# Side-chain swaps in a nanobody designed against YbeY

The target was the endoribonuclease YbeY from Clostridia, possibly a single domain of it.

Target sequence: MEIFIENIQDKIEITDEILELMEKAIKMCLEHEKFEYPYEVSIILTDNEKIREINYEQRNIDKPTDVLSFPIVDMYDGVIKSSQGDFDLDEGRIILGDILISMEKAKEQSMEYGHSFERELIFLLTHGVFHLLGYDHDTPEREKKMFEKQEAILKSLNLERN

Starting nanobody, numbered sequentially along the chain: QVQLVESGGGLVQAGGSLRLSCAASGFIFDINLMAWYRQAPGKEREWVAAIGVVSGRTRYADSVKGRFTISRDNAKNTVYLQMNSLKPEDTAVYYCNVRKLGPSGRIVDYWGQGTQVTVSA

Backbone model:
Amino acid sequence: MEIFIENIQDKIEITDEILELMEKAIKMCLEHEKFEYPYEVSIILTDNEKIREINYEQRNIDKPTDVLSFPIVDMYDGVIKSSQGDFDLDEGRIILGDILISMEKAKEQSMEYGHSFERELIFLLTHGVFHLLGYDHDTPEREKKMFEKQEAILKSLNLERN
Amino acid sequence: QVQLVESGGGLVQAGGSLRLSCAASGFIFDINLMAWYRQAPGKEREWVAAIGVVSGRTRYADSVKGRFTISRDNAKNTVYLQMNSLKPEDTAVYYCNVRKLGPSGRIVDYWGQGTQVTVSA
Repeated sequence: MEIFIENIQDKIEITDEILELMEKAIKMCLEHEKFEYPYEVSIILTDNEKIREINYEQRNIDKPTDVLSFPIVDMYDGVIKSSQGDFDLDEGRIILGDILISMEKAKEQSMEYGHSFERELIFLLTHGVFHLLGYDHDTPEREKKMFEKQEAILKSLNLERN
Repeated sequence: QVQLVESGGGLVQAGGSLRLSCAASGFIFDINLMAWYRQAPGKEREWVAAIGVVSGRTRYADSVKGRFTISRDNAKNTVYLQMNSLKPEDTAVYYCNVRKLGPSGRIVDYWGQGTQVTVSA
């Protein structure tokens, strides 16, 4: 498995401890979903300006958002719906997709909600990962399921809400 | 509407070089992973190379590592495949690919019509 984290912003300092926490969180999401395939996922750490541009281009919404997900494998509620040809992009690894996180939005939201930056960052990251795995919050039932999965990961990392 | 148009294929002797181009339109090019695949007669389509979004991180199939180079020009919405030290086993139709959410909300592969590469011994 390969996890790629690329920092393209200079507003929020990125420490090795944060990078290790992000990698651990991603691995835990895939393990809890019993995802049995070798995988690759890319995380792009950006700022409000860049994510606003992308959000406008992708969704016609001209404002920053906290996280955007760009899945490559067709997934539904943790189940792969794509054919086998979709798996063989690099030595049999499944490229799940890309997750863009605004580090500025994560910081703003942590301050607004009164919890740690690490908690907010990992919450947004796990949100992005479960979206790549085909989870969504388009119904109350799906929203509850997705939220419960995210909170289980945060609890395992000692990042629960207070 | 997503469109991918490959060009640059042709006949070349073993040891030669070709540069393929793929012009893309109808989607946000800069934020999508772009890839090349190929299909030889009687064989299944196989992945050749991919290039990432912001970093331009490149990935290659083992059979082409060190000989092929994928690149992108975001200003021209174009992805390239520079193929050096070509071998007869590289003979195939080469397809440009993007995989993204389609109108139905499901992941959809989009393909060009392909460009033929023929490498003579």

All structures and binding outcomes described here were predicted computationally, not measured.

## Step 1

As a result of swapping the binder's Val53 to Glu and Arg59 to Ser, both in CDR2, predicted affinity fell sharply below that of the starting design, which remained the reference (the best design so far). The variant could not be placed reliably on the target. Arg59 had formed a salt bridge with target Glu40 and lain against Ile95, while Val53 had only grazed Ile44 and Asp98. Losing the bridge or bringing a negative charge near Asp98 could each have been costly.

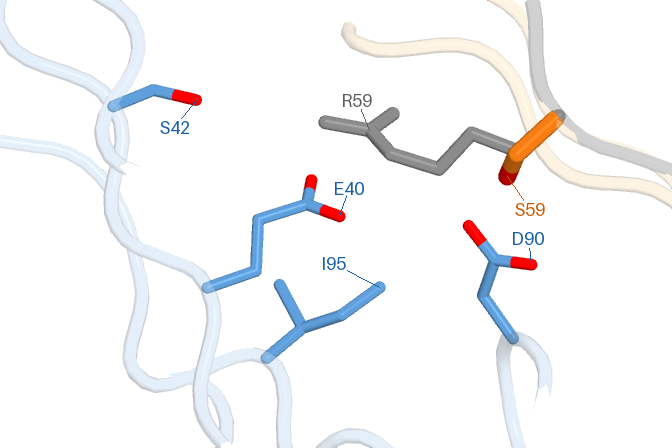
Arg59 to Ser, overlaid on the earlier pose near target Glu40 and Ile95, with the old side chain gray, the new one orange and target residues blue. The close-ups each come from a single predicted structure, whose polar contacts are dashed; only those that persist from model to model count as bonds in the text.

## Step 2

Relative to the reference, swapping Ile28 to Val and Ile31 to Val in CDR1 gave a better predicted binder, which became the new reference. Val28 kept the contact with target Glu57 and added its helix neighbor Gln58. Val31 stayed against target Phe70 but no longer reached Ile54. Slightly smaller hydrophobic side chains may have let the loop settle more comfortably, though neither swap was tested alone.

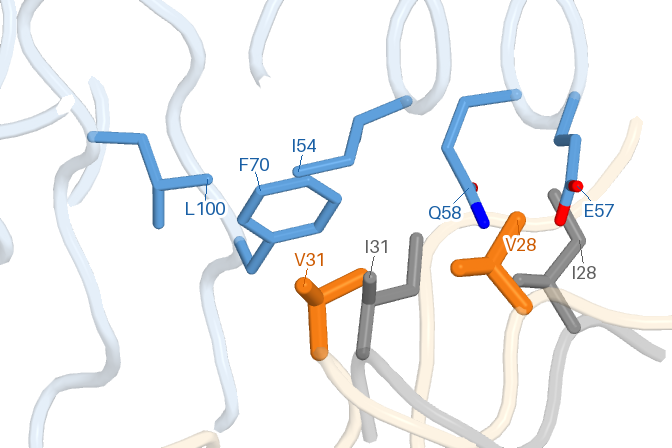
Ile28 to Val and Ile31 to Val, with target Ile54, Glu57, Gln58 and Phe70.

## Step 3

The variant with Leu33 to Thr in CDR1 and Leu101 to Gly in CDR3 lost a great deal of predicted affinity and was discarded. No dependable binding mode emerged. Leu33 had rested on a hydrophobic patch formed by target Ile72, Phe87 and Ile95, which the shorter, more polar threonine would probably cover poorly. Leu101 had only brushed target Pro71, although glycine there might also have loosened CDR3.

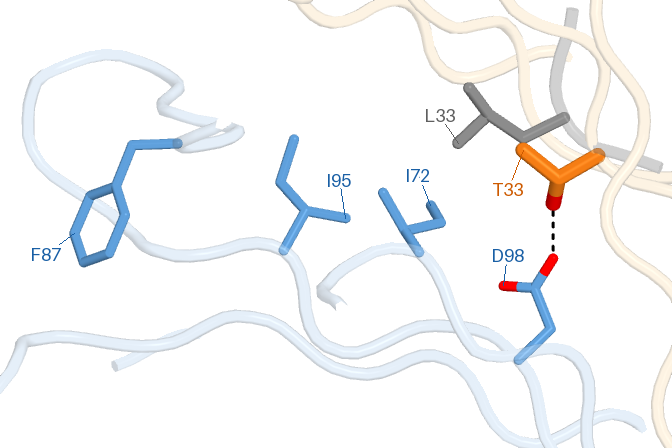
Leu33 to Thr, with target Ile72, Phe87 and Ile95.

## Step 4

Swapping Ala35 to Leu in CDR1 and Arg59 to Leu in CDR2 greatly decreased predicted affinity, so the reference stood. The position of the variant on the target was uncertain. Ala35 had already been touching target Phe87, perhaps leaving no room for a larger side chain. Leucine at 59 might suit target Ile95, but it could not replace the salt bridge to Glu40.

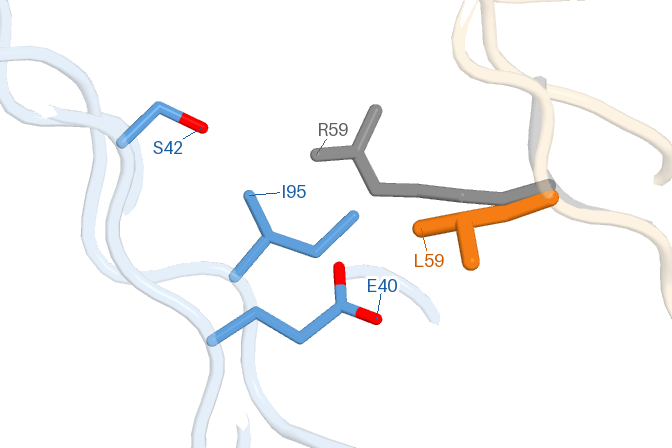
Arg59 to Leu, overlaid on the earlier pose near target Glu40, Ser42 and Ile95.

## Step 5

Compared with the reference, Leu33 to Asn in CDR1 and Leu101 to Asp in CDR3 made a far poorer predicted binder, and neither was kept. The modelled complex was unreliable. Asparagine is close to leucine in size, but its amide would find few hydrogen-bond partners among target Ile72, Phe87 and Ile95. Aspartate replaced a marginal contact with target Pro71 and added negative charge facing an already acidic surface. Either could explain the loss.

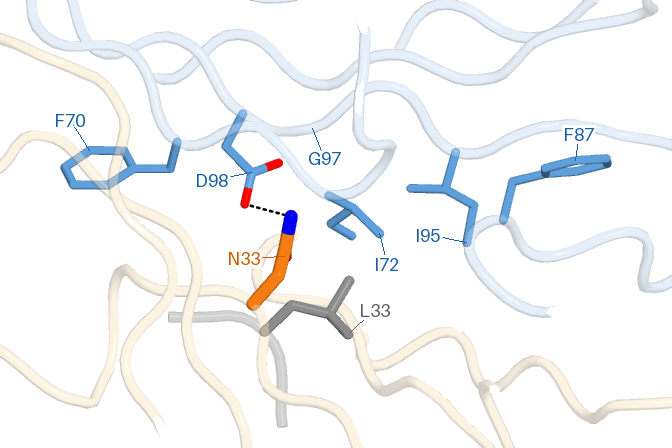
Leu33 to Asn, with target Phe70, Ile72, Phe87 and Ile95.

## Step 6

The variant carrying Val31 to Ile in CDR1 and Leu101 to Glu in CDR3 lost predicted affinity and was dropped. It had no well-defined placement. Val31 had lain against target Phe70, but so had isoleucine in the starting design, making that reversal an unlikely sole cause. Glutamate near target Pro71 may have been repelled by the acidic residues of the following loop.

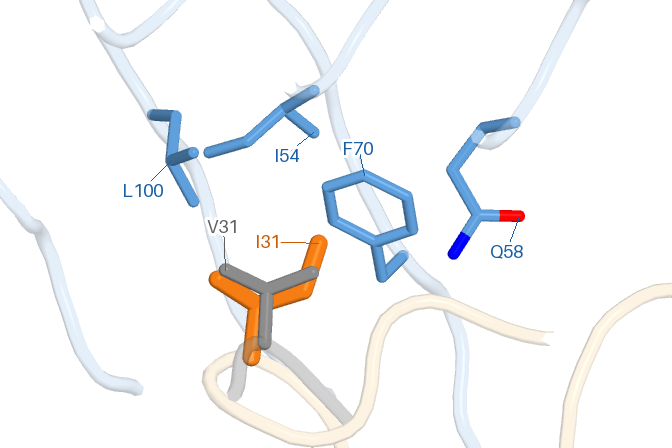
Val31 to Ile, with target Ile54, Gln58, Phe70 and Leu100.

## Step 7

With Ser55 to Lys and Arg59 to Val in CDR2, predicted affinity decreased steeply, and the reference was retained. The prediction did not settle on a convincing complex. Ser55 had hydrogen-bonded to target Glu6, and lysine, though opposite in charge to that residue, may have been too long for the site. Valine at 59 could not bridge to target Glu40. Every replacement of Arg59 had now accompanied a large loss, albeit always beside a second swap.

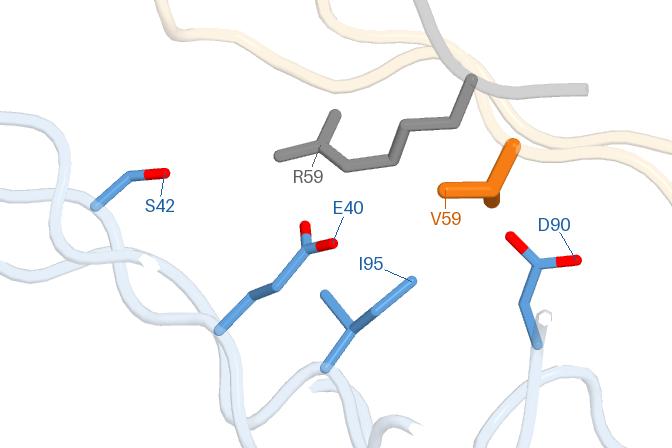
Arg59 to Val, with target Glu40, Ser42, Asp90 and Ile95.

## Step 8

Against the reference, Arg57 to Leu in CDR2 and Ile107 to Arg in CDR3 produced a much poorer predicted binder, which was set aside. No trustworthy pose was found. Arg57 had paired with target Glu2 and Glu40 while lying against Phe4, and leucine could offer only the nonpolar part of that interaction. Ile107 had nestled against target Pro71, Ile72 and Asp74, where a compact hydrophobic side chain probably fitted better than a long, charged one.

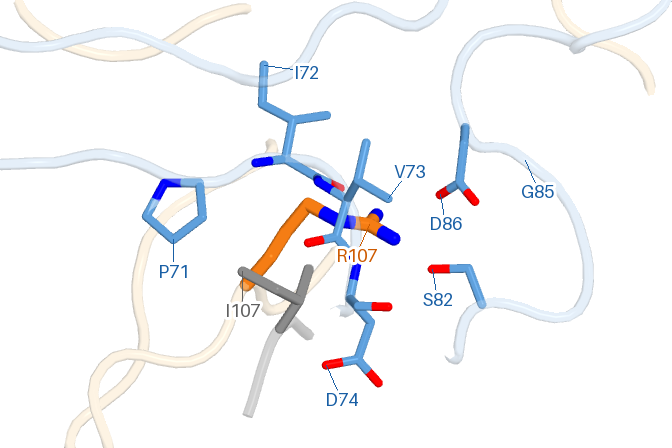
Ile107 to Arg, overlaid on the earlier pose near target Pro71, Ile72, Val73 and Asp74.

## Step 9

The variant with Asp30 to Gly in CDR1 and Leu101 to Arg in CDR3 gained predicted affinity and became the reference. Position 30 traded a salt bridge with target Lys50 for a backbone-to-backbone hydrogen bond with Gln58, perhaps helped by the flexibility of glycine. Arg101 met target Pro71 more fully than leucine had.

The pose also shifted. Binder Phe29 reached target Asn60, and binder Asn32 came to rest on Phe70 and hydrogen-bonded to the Pro71 backbone. Binder Val28 and Leu33 lost contact with target Glu57 and Phe87, respectively. The gain may have reflected this whole rearrangement and could not be assigned to either swap.

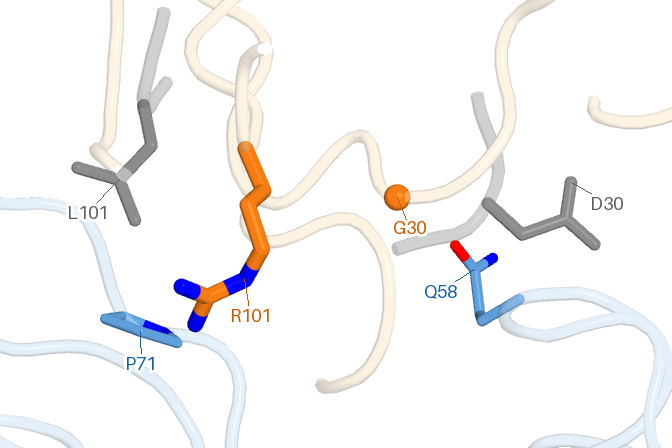
Asp30 to Gly and Leu101 to Arg, with the old binder overlaid on the new pose near target Gln58 and Pro71.

## Step 10

As a result of Ser55 to Leu in CDR2 and Arg99 to Asn in CDR3, predicted affinity dropped heavily, and both swaps were rejected. The variant's binding mode was unresolved. In the shifted pose, Ser55 had hydrogen-bonded to target Asp98 through both backbone and side chain, whereas leucine has no hydroxyl and adds bulk. Asparagine at 99 was probably too short to maintain the contacts of arginine with target Ile72 and Asp86.

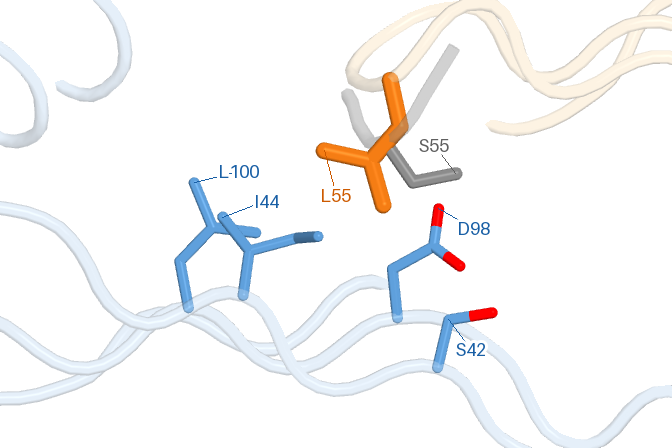
Ser55 to Leu, with target Ser42, Ile44, Asp98 and Leu100.

## Step 11

Relative to the reference, Val54 to Met in CDR2 and Ile107 to Lys in CDR3 made a far weaker predicted binder, which was not carried forward. It could not be positioned with confidence. Val54 had sat among target Ile54, Gln58, Phe70 and Leu100, a mostly hydrophobic site that the longer methionine may have overfilled. Ile107 had lain along target Pro71, Val73 and Asp74, with a backbone hydrogen bond to Asp74. Despite that nearby acid, lysine may have suited this stretch as poorly as arginine appeared to.

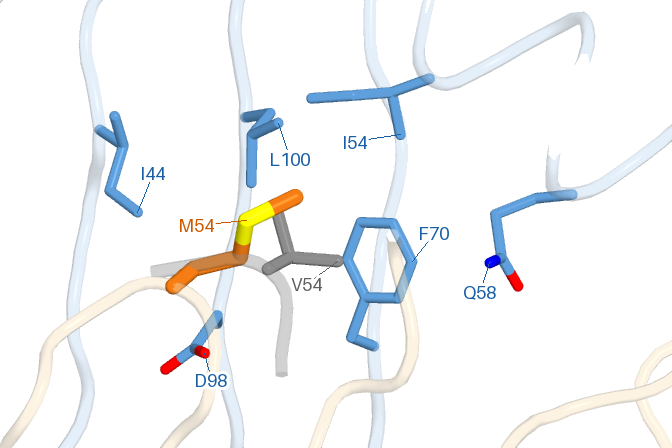
Val54 to Met, with target Ile54, Gln58, Phe70 and Leu100.

## Step 12

The variant combining Val54 to Asp in CDR2 and Arg106 to Glu in CDR3 suffered a large loss of predicted affinity, leaving the reference unchanged. No credible complex was obtained. Aspartate at 54 would bury a charge against target Phe70 and Leu100. Arg106 had contacted target Lys81 and formed a salt bridge with Asp74, an attraction that glutamate would turn into repulsion. Both swaps were plausible liabilities.

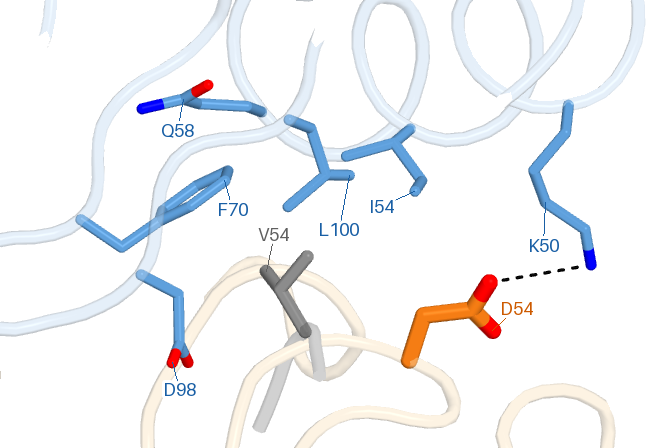
Val54 to Asp, with target Ile54, Phe70, Asp98 and Leu100.

## Step 13

Following Arg99 to Leu and Arg101 to Lys in CDR3, predicted affinity decreased, and the reference was kept. Where Arg99 had lain against target Ile72 and Asp86, leucine only skimmed Ile72. Lys101 made no consistent target contact, suggesting that positive charge alone did not reproduce the fit of arginine against Pro71. Binder Ile107 also lost contact with target Val73, so the grip of CDR3 appeared to have slackened more broadly.

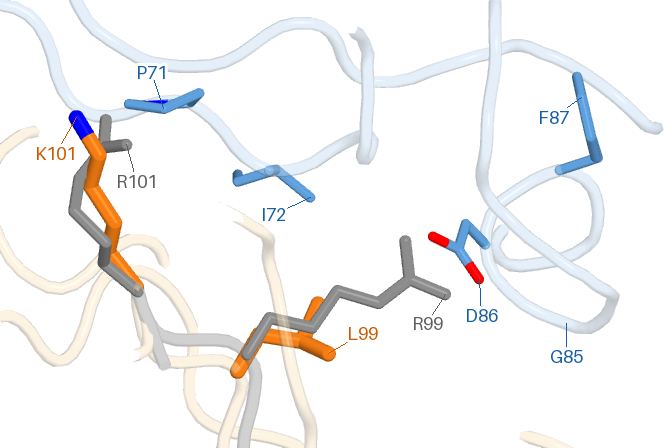
Arg99 to Leu and Arg101 to Lys, with target Pro71, Ile72 and Asp86.

## Step 14

Compared with the reference, Phe29 to Ser in CDR1 and Gly52 to Ala in CDR2 yielded a better predicted binder, which took its place. Ser29 gave up the contact with target Asn60 and lay only lightly against Glu57 and Gln58. Ala52 kept a faint contact with target Asp98 and added one with Ile72, while binder Val54 gained contact with Asp98. These modest changes did not clearly explain the gain, although alanine may have steadied CDR2.

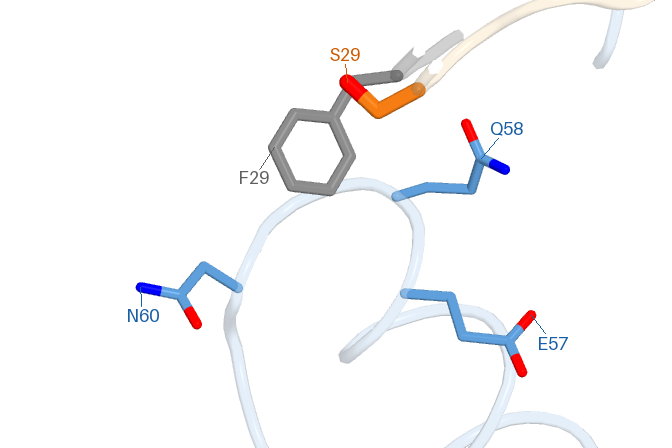
Phe29 to Ser, with target Glu57, Gln58 and Asn60.

## Step 15

The variant bearing Arg99 to Leu and Arg106 to Thr in CDR3 lost predicted affinity and was not retained. In the current reference, Arg99 lay against target Ile72 and hydrogen-bonded to its backbone. Leu99 lacked that bond and barely reached Ile72 and Asp86. Thr106 lost the salt bridge to target Asp74 and the contact with Lys81, keeping only a slight touch on Asp74. Both positions seemed to benefit from reach and positive charge.

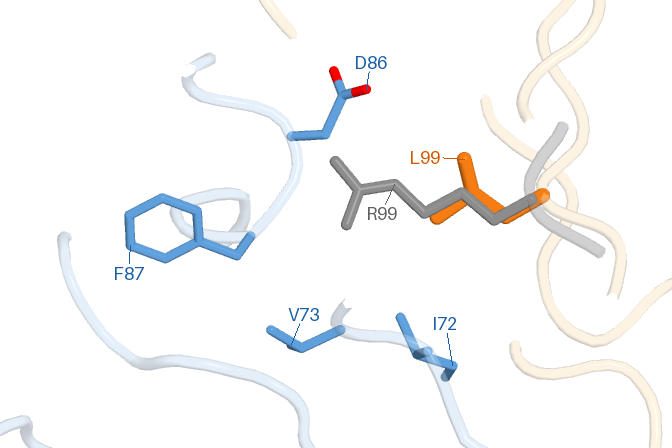
Arg99 to Leu, with target Ile72, Val73, Asp86 and Phe87.

## Step 16

With Val54 to Ile in CDR2 and Arg99 to Lys in CDR3, predicted affinity roughly held, and the reference stayed in place. The binder's Ile54 preserved the contacts with target Phe70, Asp98 and Leu100 and added Gln58. Lys99 lost the hydrogen bond to the target Ile72 backbone, but still lay against that residue, reached Phe87 and formed a salt bridge with Asp86. Both conservative swaps seemed tolerated, though opposing effects could have cancelled.

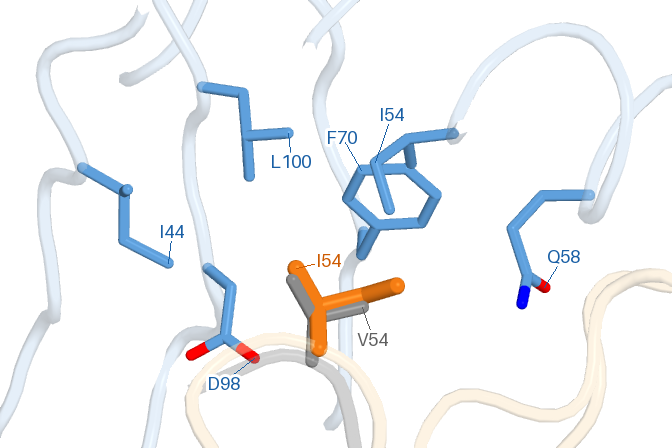
Val54 to Ile, with target Gln58, Phe70, Asp98 and Leu100.

## Step 17

Relative to the reference, Arg99 to Tyr and Arg106 to His in CDR3 gave a poorer predicted binder, and it was discarded. Tyr99 rested on target Asp86 and Phe87 but lost both the contact and the hydrogen bond with Ile72. His106 still touched target Asp74, with a hydrogen bond in place of the salt bridge, and no longer reached Lys81. Largely neutral rings apparently could not match two flexible, positive side chains along this acidic loop.

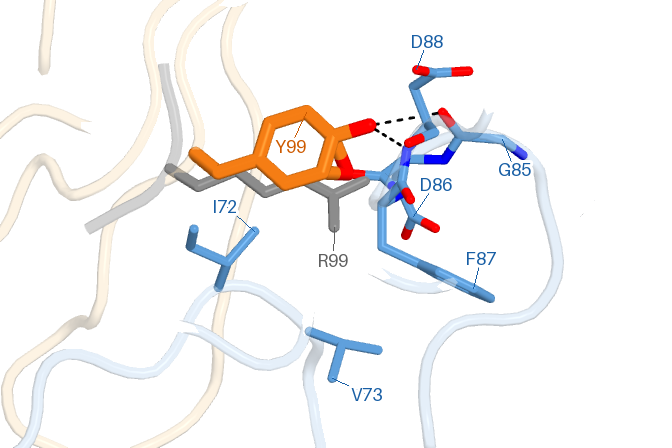
Arg99 to Tyr, with target Ile72, Asp86 and Phe87.

## Step 18

The variant with Gly30 to Leu and Asn32 to Pro in CDR1 lost much of its predicted affinity and was rejected. Gly30 had lightly touched target Gln58, whereas Leu30 lay against Glu57, and binder Ser29 moved against Gln58. Pro32 stayed on target Phe70 but lost Pro71, including the hydrogen bond to its backbone, which proline cannot donate. In CDR3, Arg99 lost its bond to the target Ile72 backbone and Arg101 left Pro71. A stiffer, bulkier CDR1 may therefore have disturbed the neighboring loop as well.

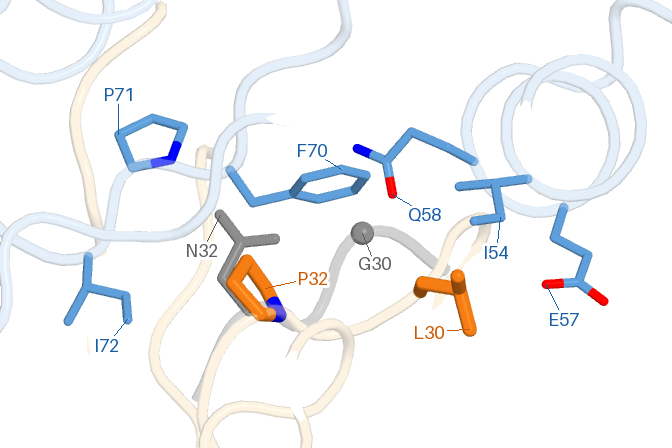
Gly30 to Leu and Asn32 to Pro, with target Glu57, Gln58, Phe70 and Pro71.

## Final design

The best design was that of step 14, which had a confidently modelled interface and was predicted to bind far better than the start. It carried Ile28 to Val, Phe29 to Ser, Asp30 to Gly, Ile31 to Val, Gly52 to Ala and Leu101 to Arg.

Final sequence: QVQLVESGGGLVQAGGSLRLSCAASGFVSGVNLMAWYRQAPGKEREWVAAIAVVSGRTRYADSVKGRFTISRDNAKNTVYLQMNSLKPEDTAVYYCNVRKRGPSGRIVDYWGQGTQVTVSA

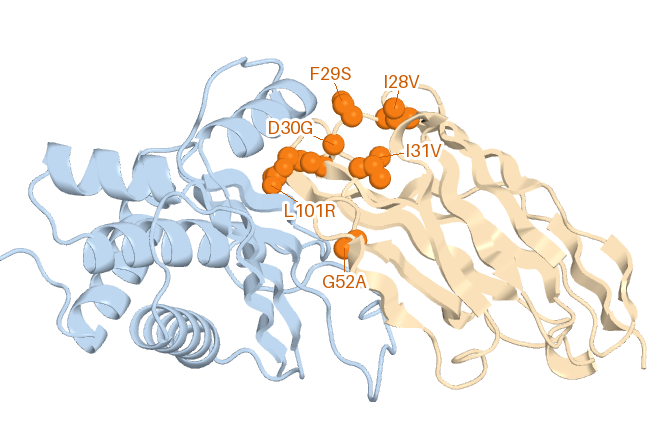
The final complex, with the target pale blue, the binder pale orange and side chains differing from the start as orange spheres.

## What the predictions favored

Because swaps came in pairs, preferences at single positions remained inferences. Overall, the predictions favored a hydrophobic center, with binder Val54 (or isoleucine) on target Phe70 and Leu100, Leu33 on Ile72 and Phe87, and Ile107 along Pro71 to Asp74. Binder Ala50 and framework Trp47 also met target Phe87. Small polar residues anchored this center, with binder Asn32 bonding to the target Pro71 backbone and Ser55 to Asp98.

Around it, long positive side chains were preferred. Binder Arg59 paired with target Glu2 and Glu40, and Arg106 with Asp74, while Arg57 lay on Phe4 and Arg101 on Pro71. Arg99 held the target Ile72 backbone, and lysine seemed an acceptable substitute there. Small residues were favored at binder positions 28 to 31.

The predictions argued against removing these arginines, adding acidic residues, placing polar or charged side chains at binder positions 33, 54 or 107, and introducing proline at 32 or long side chains at 54 and 55.